The target was dihydrofolate reductase from Bacteroidales.

Target sequence: MPEIHIIAAVARNGAIGRRGDLLFHISADLRRFKSLTMGCPIIMGRKTFESFPKGALPGRRNIVVTRDSGYSRPGIETAGSIREAVAMCDGADTGRIYIIGGGEIYRQSIHLADVLDLTEIDADVTDADTFFPPVPPGAWTETESTQYVVATDTTPPYRFTTFRRVRTQDQSL

Starting minibinder: MEEILRQIIKEALEKRGLPDYRVRSFSLKGDELVGIAENEDGRRIRVLLLLDEHNGEPIPILANIQPL

This is the structural model for those sequences.
């Protein structure tokens, strides 16, 4: 079973999106997304897929979760649920799969995730309409973080953090 | 190459429901294509596209649009 990652950029109060768009332009974050996901299956909702400028991302299995059995686009696979999408990735070569959003997909999938790869953006977003689910400290351990990058005219301060799920019976495996 | 990059920006705008914006200028730095577009009302937006390559051709994989 591949390790299940969620990758997301999250502002204060859990804000992640506004009408299907990323909240901020952060070049380092987009490059990090490209680098981390290359060669791995990516699992997403329909709105996230339709936000891509040229359809399916090359070099990656694109799996779109939708209840519309007639949904089809070049270069994608579809699944009726997140559990089905994950099952389709059994035996992935890289040992990792990435759940890439949006908000409903994050909410439905966080209980399955092993790792959260977050970009934490130090900004308030008053008009956000989409939010990341809670990350309770007792359920998740921060294993890596960078220092905050200083704000620019166009980019608020941000850092990259990695959280791993706390497991209660890891000594038997 | 210039016509390809301009077309990439134009198609990204159309997909985002912004077909009335015209590309005024753009620049490519590494794999980042940044365009400035304007509509008839004079509203301007910045379009960032992260490019990848497929079969030797540039393909935008991610887009961010912000008002100017």
């Amino acid at each position: 079973m591949p390790e299940i990652h969620i990758i997301a950029a999250v502002a204060r109060n859990g804000a992640i999106g506004r009408r299907g768009d990323l909240l901020f332009h952060i070049s380092a974050d987009l490059r990090r997304f490209k680098s981390l996901t290359m060669g791995c299956p990516i699992i997403m909702g329909r709105k996230t897929f339709e936000s891509f400028p040229k359809g399916a991302l090359p070099g990656r299995r694109n799996i779109v979760v939708t209840r519309d059995s007639g949904y089809s686009r070049p270069g994608i696979e579809t699944a009726g649920s997140i559990r089905e999408a994950v099952a389709m990735c059994d035996g992935a070569d890289t040992g990792r799969i990435y759940i890439i959003g949006g908000g409903e997909i994050y909410r439905q999938s966080i209980h399955l995730a092993d790792v959260l790869d977050l970009t934490e953006i130090d900004a308030d977003v008053t008009d956000a309409d989409t939010f990341f689910p809670p990350v309770p400290p007792g359920a998740w351990t921060e294993t890596e973080s960078t220092q905050y990058v200083v704000a620019t005219d166009t980019t608020p301060p941000y850092r990259f953090t990695t959280f791993r799920r706390v497991r209660t019976q890891d000594q038997s495996l | 190459m210039e016509e390809i990059l301009r077309q990439i920006i134009k198609e990204a705008l159309e997909k985002r429901g912004l077909p009335d914006y015209r590309v005024r200028s753009f620049s490519l730095k590494g794999d980042e294509l940044v365009g400035i577009a304007e509509n008839e009302d004079g509203r301007r937006i910045r379009v960032l596209l992260l490019l990848d390559e497929h079969n030797g051709e540039p393909i935008p994989i991610l887009a961010n649009i912000q008002p100017l």

All structures and binding effects described here were predicted by computation, and none was measured in an experiment.

Round 1 combined D52L and A63M in the starting design, for a large predicted loss. The binder's Asp52 had formed salt bridges with target Lys34 and Arg60, while its Ala63 rested on target Pro53. The variant could not be placed reliably on the target. Leucine removed the charge and methionine added bulk, and either could have been responsible.

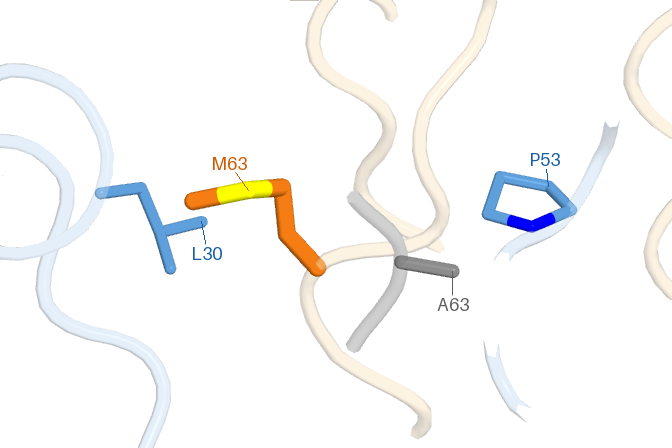
A63M overlaid on the earlier pose, with the old side chain in gray, the new one in orange, and target Leu30 and Pro53 in blue. The close-ups each come from a single predicted structure, whose polar contacts are dashed; the text follows the consensus of the predictions, so the two can differ.

Round 2 tried D52P and A63S, and predicted affinity fell steeply. No dependable binding arrangement emerged. Proline could not keep the aspartate's salt bridges and, lacking a backbone amide hydrogen, may have disturbed the binder's third strand. Serine also brought a polar group toward target Pro53, so the cause remained ambiguous.

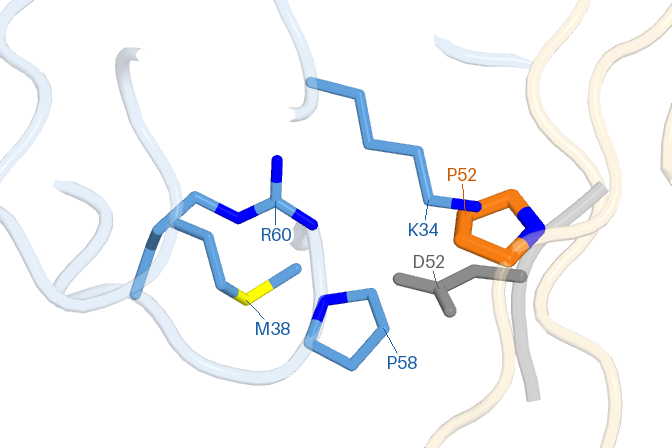
D52P overlaid on the earlier pose, beside target Lys34, Met38, Pro58 and Arg60.

In round 3, L51D was predicted to be highly damaging. The binder's Leu51 had hydrogen-bonded to target Lys34 through its backbone, which aspartate could in principle also do, yet the modelled complex became uncertain. The leucine side chain may have supported the third strand in a way a short, charged one could not.

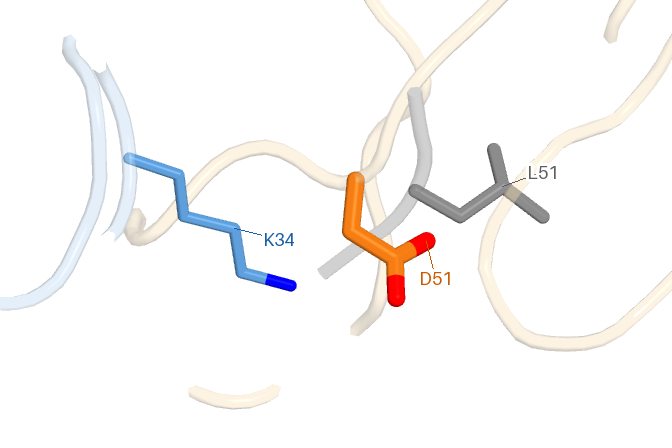
L51D superimposed on the earlier pose near target Lys34.

Round 4 paired P60W with A63I on the fourth strand, with a strongly negative predicted effect. The binder's Pro60 had lain against target Pro53 and Lys54, and its Ala63 against the same proline. Larger side chains may have crowded this patch, though there was no trustworthy pose to show it.

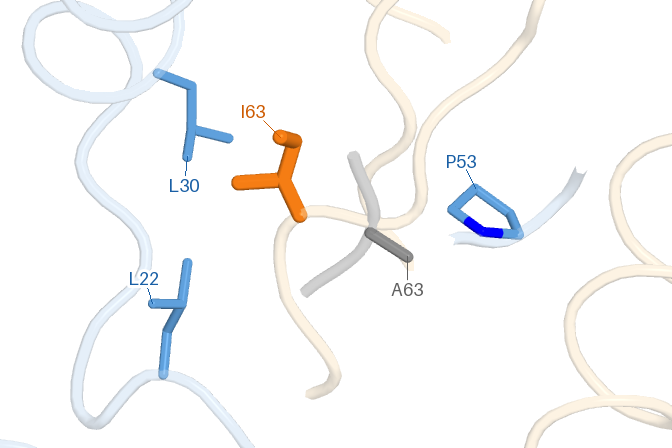
A63I overlaid on the earlier pose, with target Leu22, Leu30 and Pro53.

Round 5 introduced K15Y, and predicted affinity fell. From the binder's first helix, Lys15 had donated a hydrogen bond to the backbone of target Phe52 and leaned on target Pro53. The tyrosine's contacts could not be assigned reliably, but a rigid ring was probably less able than a flexible amine to reach that backbone.

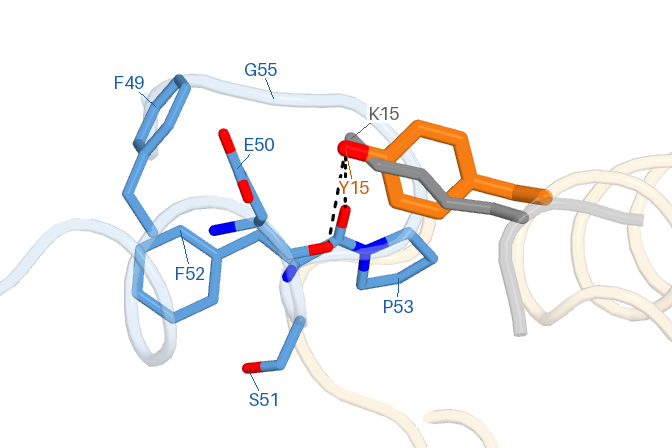
K15Y near target Glu50, Ser51, Phe52 and Pro53.

In round 6, D52E brought a predicted gain. Glutamate still lay against target Lys34 and kept the salt bridge to target Arg60, although the one to Lys34 disappeared. Binder Ile59 replaced Ile61 in contacting target Pro58, and binder Leu62 lost target Leu30. The extra methylene may have let the acid reach the arginine more comfortably. This variant became the best design so far, and D52E was carried forward.

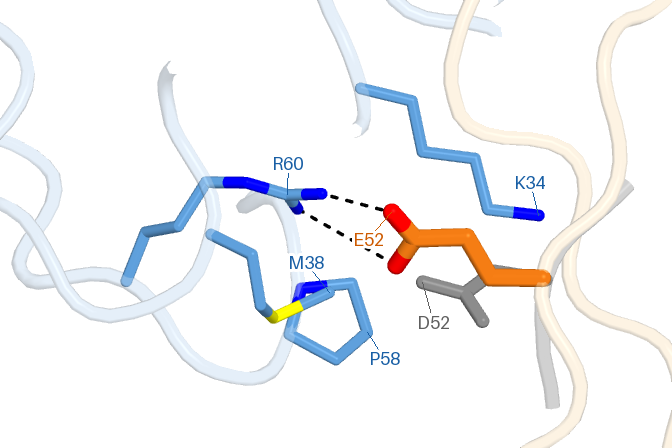
D52E among target Lys34, Met38, Pro58 and Arg60.

Round 7 added E32D to that design and was predicted to be harmful. On the binder's second strand, Glu32 had touched and hydrogen-bonded to target Ser27 while forming a salt bridge with target Arg31. Aspartate kept only the salt bridge, suggesting that in this setting it was too short to serve both partners.

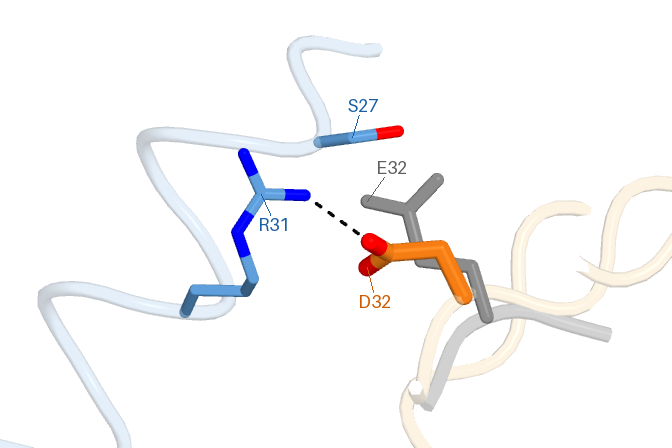
E32D beside target Ser27 and Arg31.

Round 8 tested H54V with I61V, and the predicted effect was negative. Binder Val54 touched target Pro58 as the histidine had. Binder Val61 kept target Leu57 but exchanged Lys34 for Pro58. Elsewhere, the binder's Leu49 and Ile59 lost target Pro53 and Pro58, respectively. Packing along this target loop seemed to have loosened, through either mutation or both.

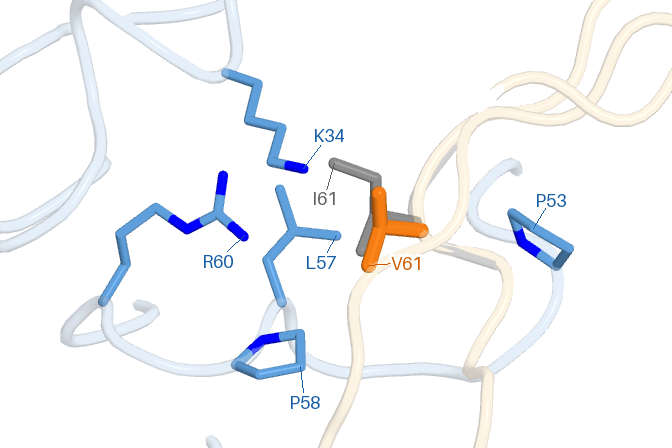
I61V with target Lys34, Pro53, Leu57, Pro58 and Arg60.

R16Y and I61H, in round 9, produced a large predicted loss. Binder Arg16 had made a salt bridge to target Asp21 and a hydrogen bond to the backbone of target Ser51, while binder Ile61 sat against target Lys34 and Leu57. The variant had no convincing placement. Losing the positive charge, or putting a polar ring beside a leucine, could have explained it.

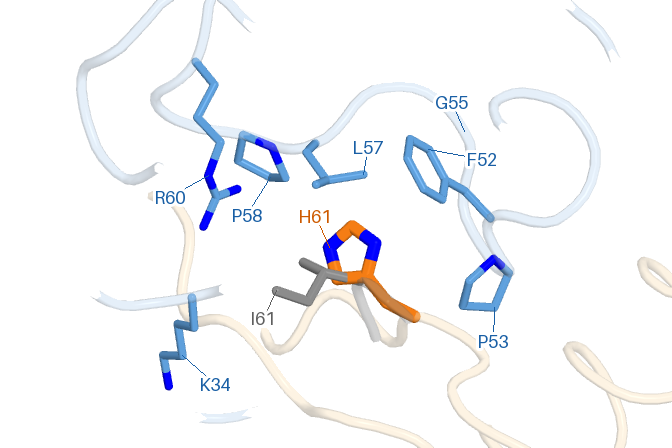
I61H superimposed on the earlier pose, near target Lys34, Phe52, Leu57 and Pro58.

Round 10 made I65H and Q66Y, which were predicted to be tolerated, with affinity about unchanged. Binder position 65 had only grazed target Asp21 and His25, and still grazed the aspartate. Binder Tyr66 met target His25 as the glutamine had. Target Lys54 lost its salt bridge to binder Glu11 and its contact with binder Ile59, and target Arg31 lost its salt bridge to binder Glu32. The contacts did not explain why this cost so little. Neither mutation was kept.

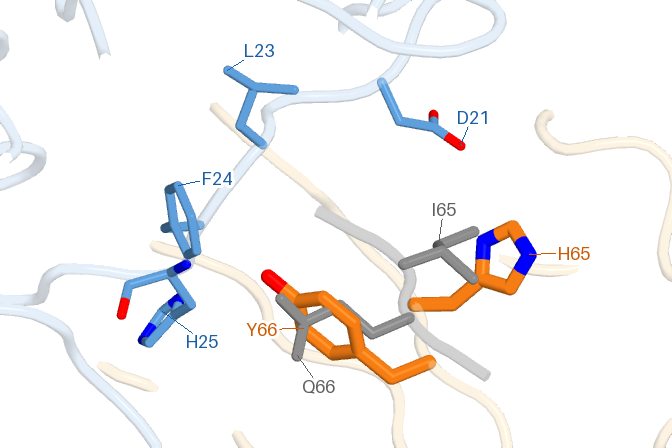
Q66Y and I65H near target Asp21, Leu23, Phe24 and His25.

With L48E and I61L in round 11, predicted affinity fell sharply. Binder Leu48 had nestled against target His25 and Leu30, and binder Ile61 against target Lys34 and Leu57. The new interface was too uncertain to read. A charge on a largely nonpolar patch was a plausible cause, but the altered branching at position 61 could also have mattered.

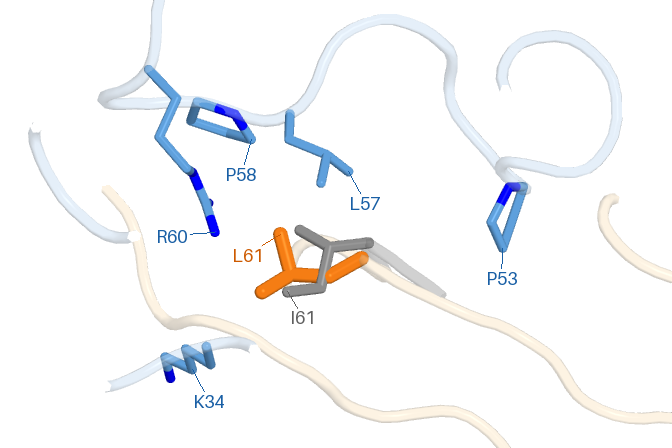
I61L beside target Lys34, Pro53, Leu57, Pro58 and Arg60.

Round 12 combined L49I and I61Y, a pair predicted to be severely damaging. Binder Leu49 had contacted target Pro53, on the loop where binder Ile61 met target Leu57. No reliable complex was obtained. Tyrosine may have been too large for that space, or isoleucine may have fitted the proline less well.

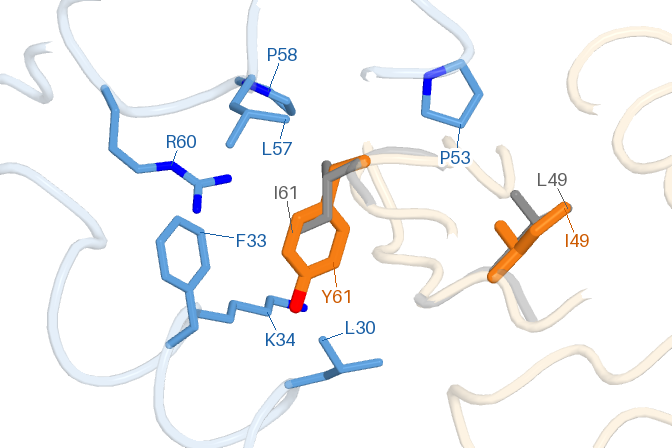
I61Y and L49I with target Lys34, Pro53, Leu57 and Pro58.

Round 13 paired E32D with L50F, and predicted affinity rose. Binder Phe50 lay against target Leu30 and Arg31, where leucine had met Leu30 and Lys34. Binder Asp32 gave up the salt bridge to target Arg31 and hydrogen-bonded to target His25 and Ser27. The binder's His54 gained target Met38 and its Leu62 regained target Leu30, while its Asp31, Leu51 and Ile61 lost their links to target Lys34.

Since E32D alone had been predicted to be harmful, the phenylalanine appeared to make the difference, perhaps by covering the target helix better and favoring a new position for the aspartate. Both mutations joined D52E in the best design so far.

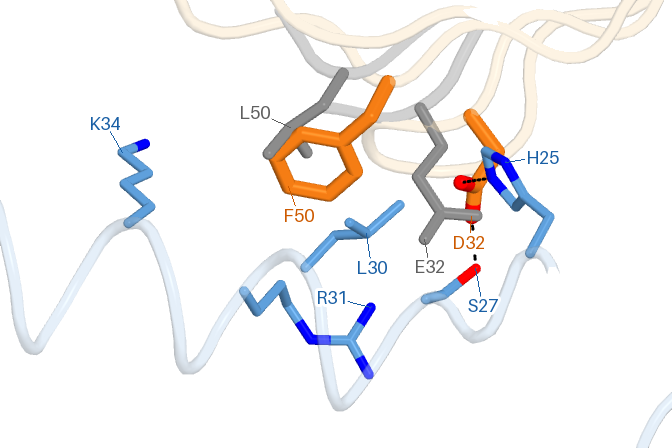
L50F and E32D with target His25, Ser27, Leu30, Arg31 and Lys34.

For F50V and H54F in round 14, the predicted effect was strongly negative. Binder Phe50 had covered target Leu30 and Arg31, and binder His54 had touched target Met38 and Pro58. The variant's position on the target was unresolved. Valine probably could not fill the space left by the ring, although H54F may have shared the blame.

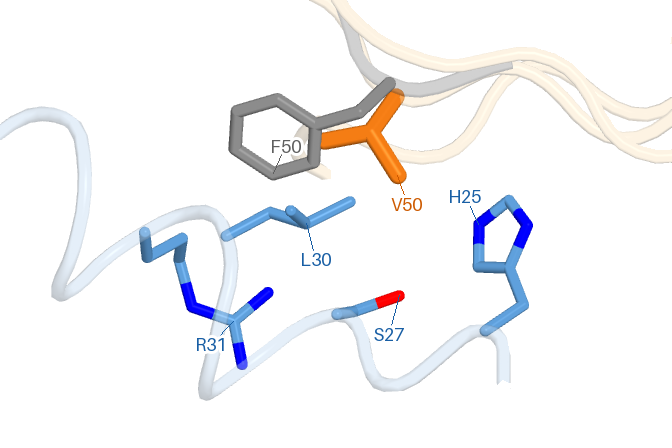
F50V near target His25, Ser27, Leu30 and Arg31.

In round 15, E52Q and L62M were predicted to be advantageous. Binder Gln52 traded the salt bridge with target Arg60 for a hydrogen bond, added another to the backbone of target Pro58, and lay against target Lys34, Met38 and Pro58. Unlike a carboxylate, its amide could donate to a backbone carbonyl. Binder Met62 kept target Leu30 and Phe52 and exchanged Leu22 for Phe33, its flexible chain perhaps suiting the aromatic pocket.

Target Lys34 regained its salt bridge with binder Asp31 and its contact with binder Phe50, while binder His54 lost target Met38. Neither mutation could be credited alone, and both were carried into the best design so far.

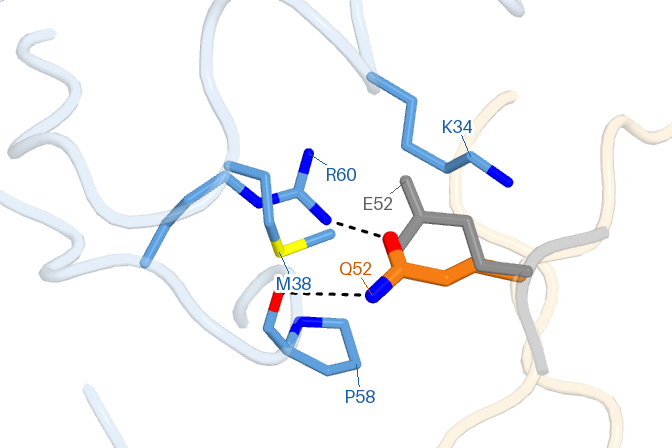
E52Q among target Lys34, Met38, Pro58 and Arg60.

Round 16 tried D31Y and D32S, for a heavy predicted loss. Binder Asp31 had reached from a loop to form a salt bridge with target Lys34, and binder Asp32 had hydrogen-bonded to target His25 and Ser27. No credible pose remained. Removing both acids probably weakened the attraction to this positively charged stretch of the target.

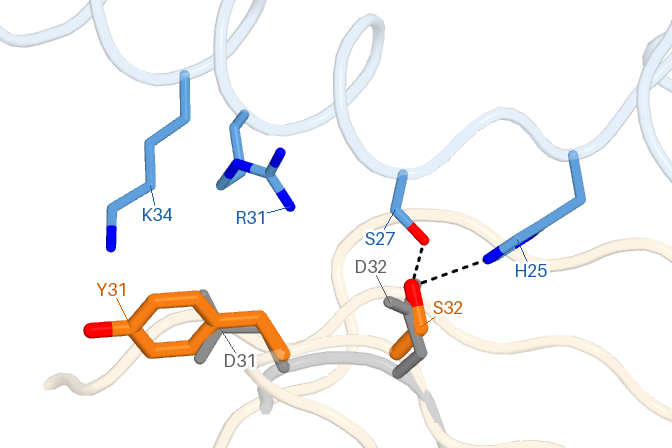
D32S and D31Y beside target His25, Ser27, Arg31 and Lys34.

Round 17 introduced K15R and I61S, and predicted affinity fell a long way. Binder Arg15 kept the lysine's contacts and added a hydrogen bond to the backbone of target Glu50. Binder Ser61 only brushed target Phe52, Pro53 and Leu57, whereas isoleucine had packed against Leu57. The binder's Asp31 and Phe50 also lost target Lys34, and its Gln52 lost the hydrogen bond to target Pro58. The small, polar serine seemed the likelier cause, though it was not tested alone.

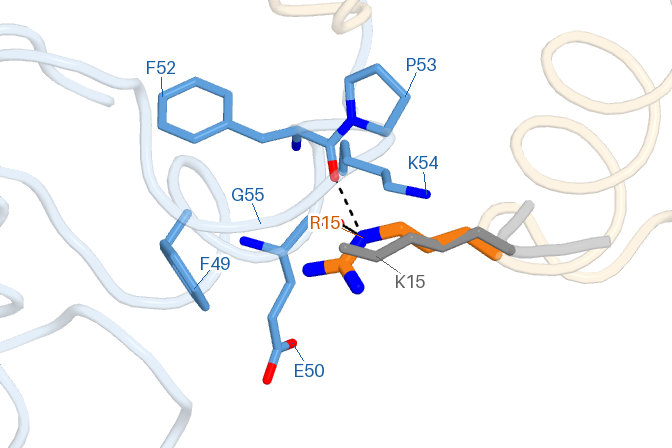
K15R near target Glu50, Phe52, Pro53 and Lys54.

The best design overall came from round 15. It differed from the start by E32D, L50F, D52Q and L62M, which together gave a large predicted gain and a confidently modelled interface.

Final sequence: MEEILRQIIKEALEKRGLPDYRVRSFSLKGDDLVGIAENEDGRRIRVLLFLQEHNGEPIPIMANIQPL

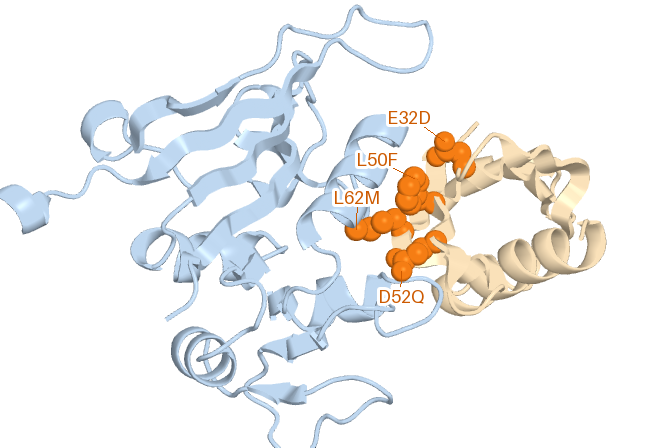
The whole final complex, with the target in pale blue, the binder in pale orange and the side chains that differ from the start as orange spheres.

The predictions favored a binder with a hydrophobic center: an aromatic Phe50 over target Leu30, Arg31 and Lys34, and a flexible Met62 against target Leu30, Phe33 and Phe52. Beside these, the binder's Leu49, Ile59, Pro60, Ile61 and Ala63 fitted the target loop from Pro53 to Pro58. At binder position 52, reach and hydrogen bonding seemed to matter more than charge, since glutamate outranked aspartate and glutamine, together with Met62, did better still.

Around that center, the favored design used polar side chains. Its Asp31 paired with target Lys34, its Glu11 with target Lys54 and its Arg16 with target Asp21, while its Lys15 bonded to the backbone of target Phe52. Binder Asp32, which met target His25 and Ser27, was favored only alongside Phe50.

The predictions argued most directly against aspartate at binder position 51 and tyrosine at 15. They also disfavored every variant that replaced binder Ile61 or Ala63, put a charge at 48, shrank Phe50 or removed the acids at 31 and 32, although those mutations came in pairs and their individual costs remained uncertain.